Side-chain replacements in an antibody Fv directed at a putative PilT N-terminal protein

The site considered here poses a problem of mixed chemistry. Leucines lie among acidic and basic side chains on a surface of helices and loops, so a binder has to cover nonpolar patches while accommodating nearby charges and exposed backbone. The target is a bacterial protein annotated as a putative PilT N-terminal protein, possibly shown here as a single domain, and the binder is an antibody Fv. Every structure and outcome described below comes from computational prediction, and none is measured.

Target sequence: MKVVIDTSALIAVVLGEEHRDRIIRQTEGADLIAPETLHWEVGNAFSAMFTRDRLGLDAAVEALRRYDEIPIQWVEVALDDALRVSDRHDLYAYDAYMLVAARRHQAPLLTLDEGLKEAARESDIDLLEV

Starting Fv: VH: DVQLQESGPSLVKPSQTLSLTCSVTGDSVTNGIWSWIRKFPGNRLEYMGYVYKSGITFYNPSLKSRISITRDTSKNQYYLDLNSVTTEDTATYYCANGGLAYWGQGTLVTVSA VL: DIVLTQSPATLSVTPGNSVSLSCRASQSVIEFLHWYQQKSHESPRLLIKYADTLESGIPSRFSGSGSGTDFTLSINSVETEDFGMYFCQQDLISPSTFGGGTKLEIK

Predicted structure:
């Protein structure tokens, strides 16, 4: 079973936030996939934590070590497909990439972001329950 | 496997610079994070700062601009310089790796006229 | 800075009994809370990392629990070698900070 995973779910796992154990159980045996934009979004999230939340370097290094252990299959998303979804749903391009990946691979989306959940429902994309 | 050893003077006069060396074996100071911690009389521990593999440093704001942490990769050593010391800087100084799994034995530095 | 409050300050115990030591953070540190033991004239020794993960070489009578703001170090069947100081440390929020310690002593 393929599952598209987004930044919010990955952050919860690598930092050990409340939903971590449930996310791990729901993805057990699954093939995790994501567009390569996920890598940049994870980097942006850590950068924001350093500047706004004073995230410690030891914690960041440990979180990145955990991130590197997660086997993610990178999938290609055509820019024109992402732009059509972005325009149709009034989404930021990164969120549109997630929806395109989920549709192209007939995979449910795993996210903790309520806005992305809403967009997935409007697009008839299955959500993996956490 | 990883061993750390502090060295330097045990007595420093007020207003001088406290300079300590940490010698590392079993790992390279170019890998990961290398820290300084001190323990005051009365069992209070303070994280002082680190040098990271990239050469970037972090210094505890409580030490303001008095602290400098440097390294010499050819000797596999890293250093603590603490400027303008007072008697309140009397403490046992430890070097340690990131994650604080490996500590040196500690060196007591007394600041006294 | 994150303040870590350890309680009790001193804990007297007869060997063979079990104890729990408390560490409370002034704001959530998630699981980025570590426990150290320090005996007289020794360096600190890492016992538990990330709230509940036993460091290699540490006896299984030590365990950790908690997340967020409330953390516990438990010692099942205290041995005479366990007496000394215990510190918690957070490293989620910079600067990293330590608790004031709990002294474990013989009753």
């Amino acid at each position: 079973m393929k599952v598209v995973i987004d930044t919010s779910a990955l952050i919860a796992v690598v930092l050990g936030e409340e939903h971590r154990d449930r996310i791990i159980r729901q993805t057990e045996g699954a093939d995790l996939i994501a567009p390569e934009t996920l890598h940049w979004e994870v980097g942006n999230a850590f950068s924001a934590m350093f500047t706004r939340d004073r995230l410690g370097l030891d914690a960041a290094v440990e979180a990145l070590r955990r991130y590197d252990e997660i086997p993610i299959q990178w999938v290609e998303v055509a820019l024109d497909d992402a732009l059509r979804v972005s325009d149709r749903h009034d989404l930021y391009a990164y969120d549109a990439y997630m929806l395109v990946a989920a549709r192209r691979h007939q995979a449910p989306l795993l996210t903790l972001d309520e806005g992305l959940k809403e967009a997935a429902r409007e697009s008839d994309i299955d959500l993996l329950e956490v | 496997d990883v061993q750390l050893q502090e060295s330097g003077p045990s007595l420093v006069k007020p207003s001088q610079t406290l300079s300590l060396t940490c010698s590392v074996t079993g790992d390279s100071v170019t890998n990961g994070i290398w820290s300084w911690i001190r323990k005051f009389p009365g069992n209070r521990l303070e994280y002082m700062g680190y040098v990271y593999k990239s050469g970037i440093t972090f210094y505890n704001p409580s030490l303001k601009s008095r602290i400098s942490i440097t390294r010499d990769t050819s000797k596999n050593q890293y250093y603590l310089d603490l400027n303008s010391v007072t008697t309140e800087d009397t403490a046992t100084y430890y070097c340690a790796n990131g994650g604080l799994a490996y500590w040196g034995q500690g060196t007591l530095v007394t600041v006294s006229a | 800075d994150i303040v870590l409050t350890q309680s009790p300050a001193t804990l007297s115990v007869t060997p063979g009994n079990s104890v729990s030591l408390s560490c409370r953070a002034s704001q959530s540190v998630i699981e980025f809370l570590h426990w150290y033991q320090q005996k007289s004239h020794e360096s600190p020794r890492l016992l538990i990392k990330y709230a509940d993960t036993l460091e290699s070489g540490i006896p299984s009578r030590f365990s950790g629990s908690g997340s967020g703001t409330d953390f516990t170090l438990s010692i099942n069947s205290v041995e005479t070698e366990d007496f000394g100081m215990y510190f918690c440390q957070q490293d989620l929020i910079s600067p990293s900070t330590f608790g004031g310690g709990t002294k474990l002593e013989i009753k």

HC and LC mark the Fv's heavy and light chains, and numbering runs sequentially along each chain instead of following an antibody scheme. Each trial makes one replacement in the baseline, meaning the best design so far, and is compared with it.

The first trial is LC E31G, in CDR-L1, where the glutamate forms a salt bridge with target R66. The variant ranks far worse and has no reliably modelled pose. Glycine removes the charge and loosens the backbone, and the loss of the ion pair is a likely cause.

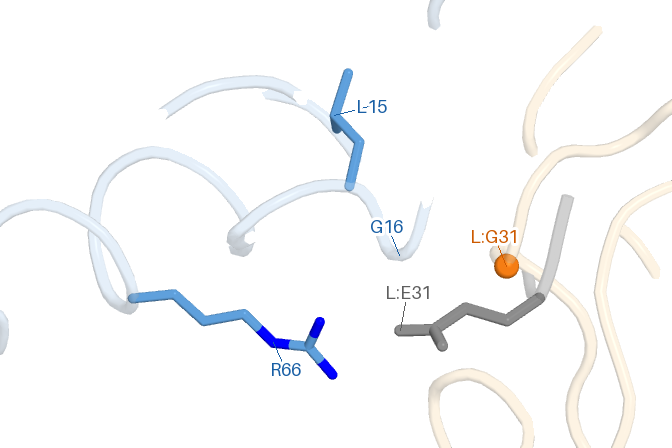
LC E31G beside target L15, G16 and R66, with the old side chain gray, the new one orange and target residues blue, as in all close-ups. Here and below, any dashes link polar atoms that lie close in one sampled model; the text follows the consensus of the predictions, so the two can differ.

LC L92D alters a CDR-L3 leucine that rests against target L55 and shares a main-chain hydrogen bond with target G56. Predicted affinity is much lower. The complex cannot be modelled with confidence, perhaps because a carboxylate is costly to shield from water beside a leucine.

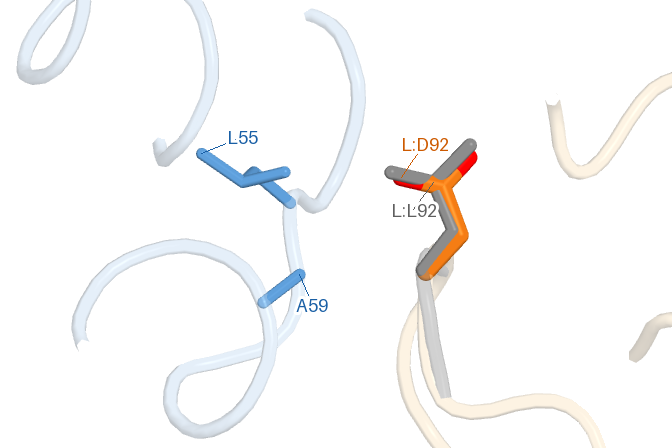
LC L92D, laid onto the baseline pose, with target L55 and A59.

In CDR-H3, HC G99I replaces a glycine that only grazes target D58. The ranking is essentially unchanged, and the baseline is kept. The isoleucine makes no consistent contact with the target, so its added surface appears to contribute nothing.

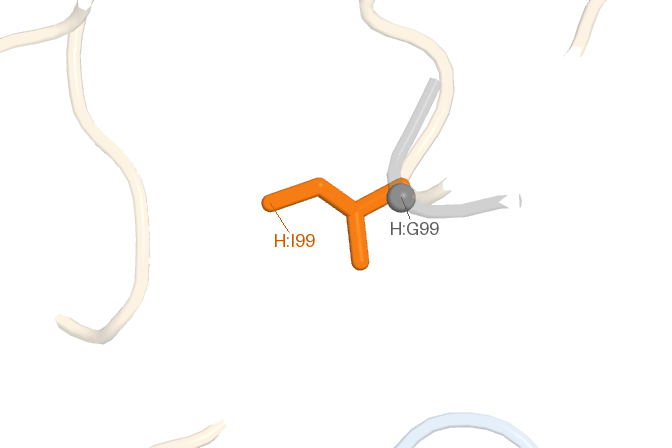
HC G99I, with no target residue near enough to be drawn.

LC S94N changes a CDR-L3 serine whose backbone is hydrogen-bonded to that of target R54. This design ranks better and becomes the baseline. The asparagine keeps that bond and adds another from its own backbone to R54. Elsewhere, the backbone of HC G99 gains a hydrogen bond to target D58, while LC L92 loses its packing against target L55. Since the new bonds use the binder's main chain, the benefit may come from a small adjustment of the loops more than from the amide itself.

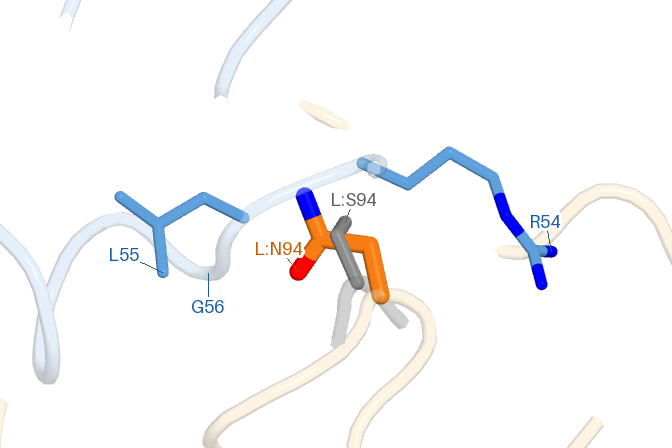
LC S94N with target R54, L55 and G56.

The next trial, LC L92R, acts on a leucine now left with only its main-chain bond to target G56. The result ranks far worse, and its placement on the target is uncertain. An arginine could in principle make the same backbone bond, so the side chain evidently matters. With both charges faring badly, the position seems to prefer a nonpolar group.

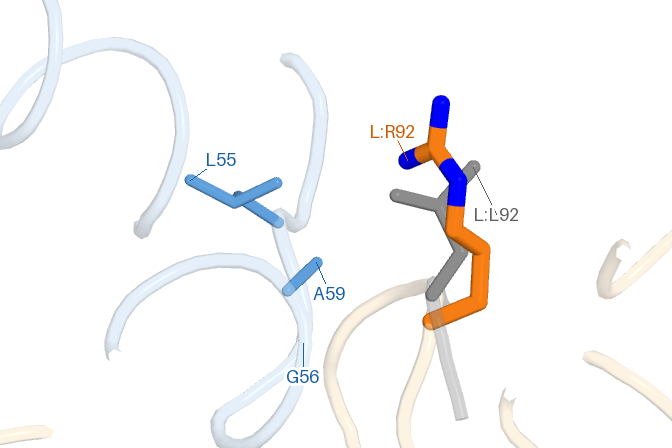
LC L92R with target L55, G56 and A59.

HC G99A adds a methyl group to the glycine whose backbone now bonds to target D58. Predicted affinity is far lower, and no dependable pose emerges. The new bond might require a conformation that suits glycine. However, the bulkier isoleucine is tolerated in the earlier baseline, so simple crowding is a poor explanation and the cause remains unsettled.

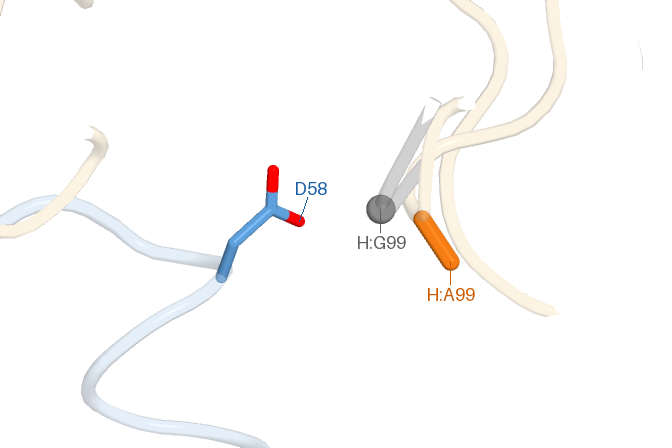
HC G99A with target D58.

LC F32M exchanges a CDR-L1 ring that lies against target L15 and A59. The methionine variant ranks much worse, without a well-defined binding mode. Both residues are hydrophobic, which suggests that this patch needs the broad, rigid face of the ring and that a flexible chain covers it less well.

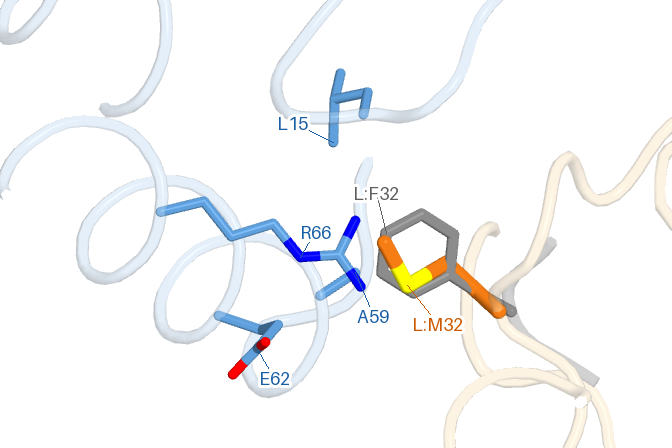
LC F32M with target L15, A59, E62 and R66.

HC Y52I concerns a CDR-H2 tyrosine in contact with target L57. A large fall in ranking follows, and the pose becomes unreliable. Isoleucine is ordinarily a good partner for leucine, but it is shorter than tyrosine and branches near the backbone, so it may not reach the same surface.

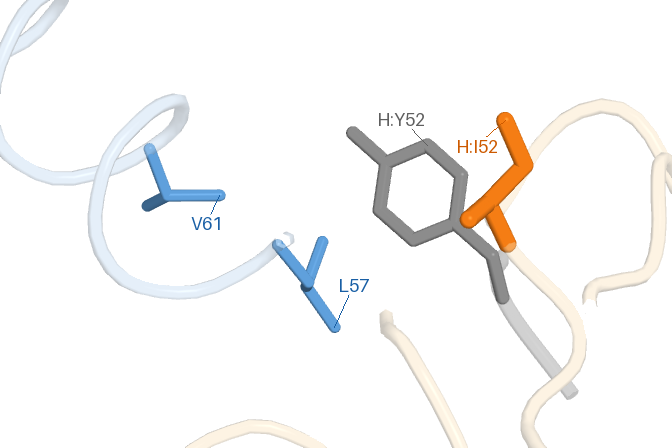
HC Y52I with target L57 and V61.

Back in CDR-L1, LC I30M replaces an isoleucine that lies along target L15, G16 and E17. Despite the conservative chemistry, predicted affinity is much lower. There is no trustworthy pose from which to read new contacts. The flexibility of methionine may be a liability here, though the baseline contacts do not explain so large an effect.

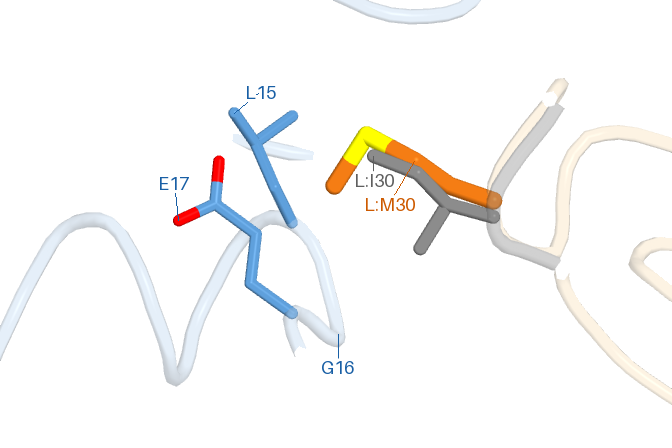
LC I30M, laid onto the baseline pose, with target L15, G16 and E17.

HC G98H puts an imidazole ring on a CDR-H3 glycine that makes only marginal contact with target D58. It ranks far worse, and the Fv finds no confident position on the target. This very short loop may lack room for the ring, or may need the backbone freedom of glycine.

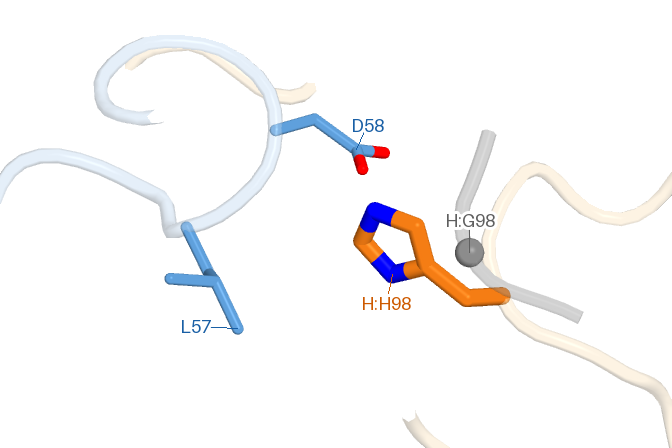
HC G98H with target L57 and D58.

LC Y50K substitutes lysine for a CDR-L2 tyrosine that leans on target E62. Predicted affinity is again much lower, with the geometry of the complex left in doubt. Although lysine could pair with the glutamate, target R65 and R66 are also nearby. Repulsion from them, loss of the ring's packing, or both could account for the result.

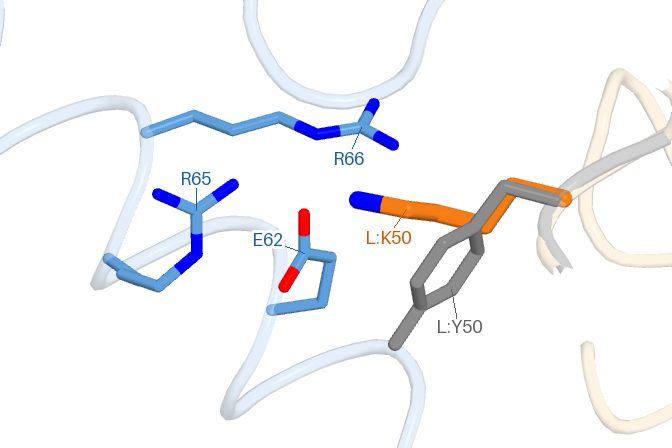
LC Y50K, laid onto the baseline pose, with target E62, R65 and R66.

HC Y52D revisits the tyrosine that covers target L57. This variant ranks far worse and yields no credible pose. Aspartate is short and charged, a poor match for leucine. Taken with the isoleucine result, this points to a need for the size and shape of the aromatic ring.

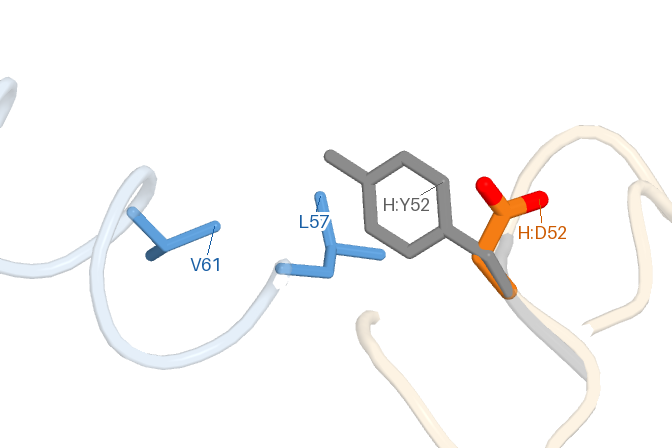
HC Y52D, laid onto the baseline pose, with target L57 and V61.

LC D91N alters a CDR-L3 aspartate that sits close to another negative charge, target D58. Predicted affinity is higher, and the replacement joins LC S94N in the baseline. The asparagine now packs against D58. Because the amide has nearly the same shape as the carboxylate, relief of charge repulsion is the most likely reason.

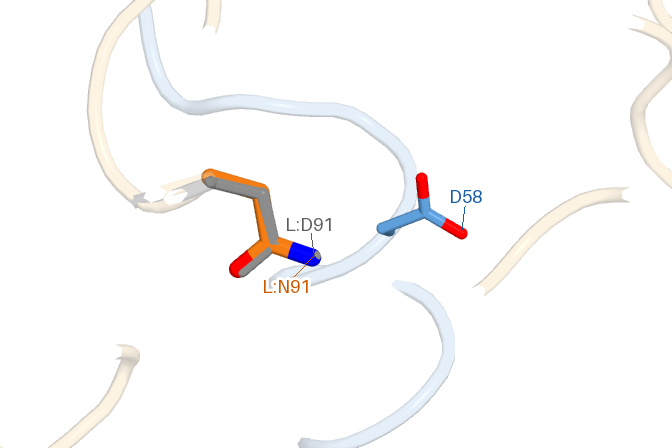
LC D91N with target D58.

LC E31D shortens by one methylene the glutamate that, in this baseline, forms salt bridges with both target R20 and R66. The design ranks worse and is set aside. Aspartate keeps the bridge to R66 but loses R20, and the bond from HC G99 to target D58 also disappears. The loss is milder than with glycine, suggesting that the charge matters most and that the length of glutamate adds useful reach.

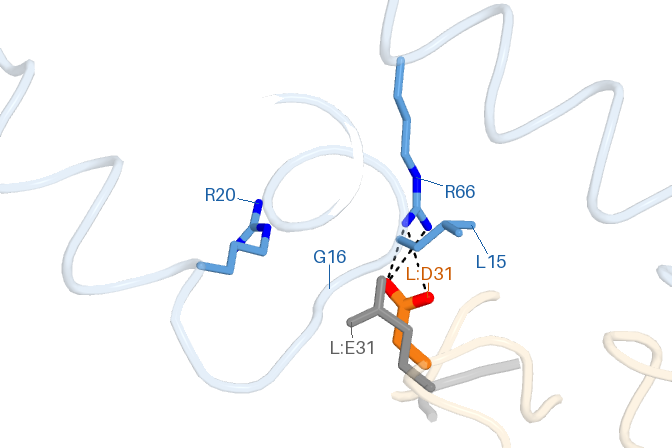
LC E31D with target L15, G16, R20 and R66.

LC I30Y places an aromatic ring where isoleucine meets target L15, G16 and E17. Predicted affinity is about the same, so isoleucine stays. The tyrosine touches the same residues. The position evidently has room for a larger group but seems to gain nothing from it, which also argues against size as the trouble with methionine.

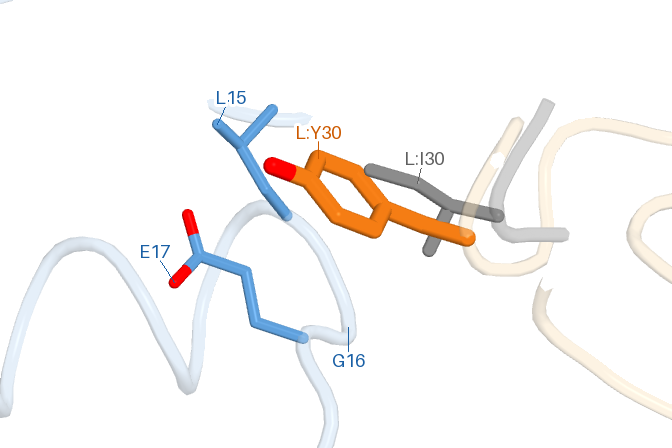
LC I30Y with target L15, G16 and E17.

LC I30N brings a small amide to the same isoleucine position, against target L15, G16 and E17. It ranks better and is carried forward. The asparagine gives up the E17 contact, stays against G16 and hydrogen-bonds to the backbone of L15. Where a helix gives way to a loop, main-chain groups are often free to take a partner. The amide probably profits from this, whereas isoleucine and tyrosine only pack there and methionine has no comparable donor.

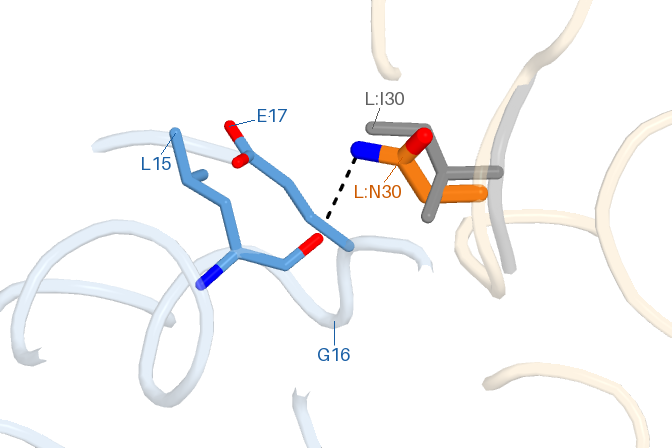
LC I30N with target L15, G16 and E17.

The best design overall is therefore LC I30N+D91N+S94N, with the heavy chain unchanged. It ranks far better than the starting Fv, although its predicted interface is only moderately confident.

Final Fv: VH: DVQLQESGPSLVKPSQTLSLTCSVTGDSVTNGIWSWIRKFPGNRLEYMGYVYKSGITFYNPSLKSRISITRDTSKNQYYLDLNSVTTEDTATYYCANGGLAYWGQGTLVTVSA VL: DIVLTQSPATLSVTPGNSVSLSCRASQSVNEFLHWYQQKSHESPRLLIKYADTLESGIPSRFSGSGSGTDFTLSINSVETEDFGMYFCQQNLINPSTFGGGTKLEIK

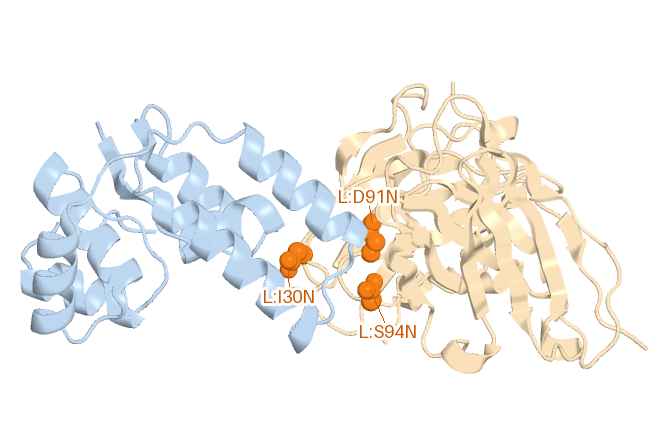
The whole final complex, with the target pale blue, the binder pale orange and the side chains that differ from the start as orange spheres.

The predictions favor a binder that covers this target's leucines with aromatic rings. HC Y52 lies on target L57 together with HC Y50 and I33, which are not varied here, while LC F32 covers target L15, A59 and E62, and LC Y50 also meets E62. Among the charged positions, they favor glutamate at LC 31, facing target R66, and a neutral amide at LC 91, facing target D58. At the target's loops they favor hydrogen bonds: asparagine at LC 30 reaches the backbone of target L15, and the main chains of LC L92 and N94 pair with target G56 and R54, with LC I93 packed against R54. Glycine is the safest choice at HC 98 and 99, next to target D58.

The predictions argue against trading the tested rings for aliphatic or charged side chains, placing either charge at LC 92, keeping an acid beside target D58, and shortening or removing the acid at LC 31. Methionine at LC 30 is also disfavored, and extra bulk at LC 30 or HC 99 brings no predicted gain.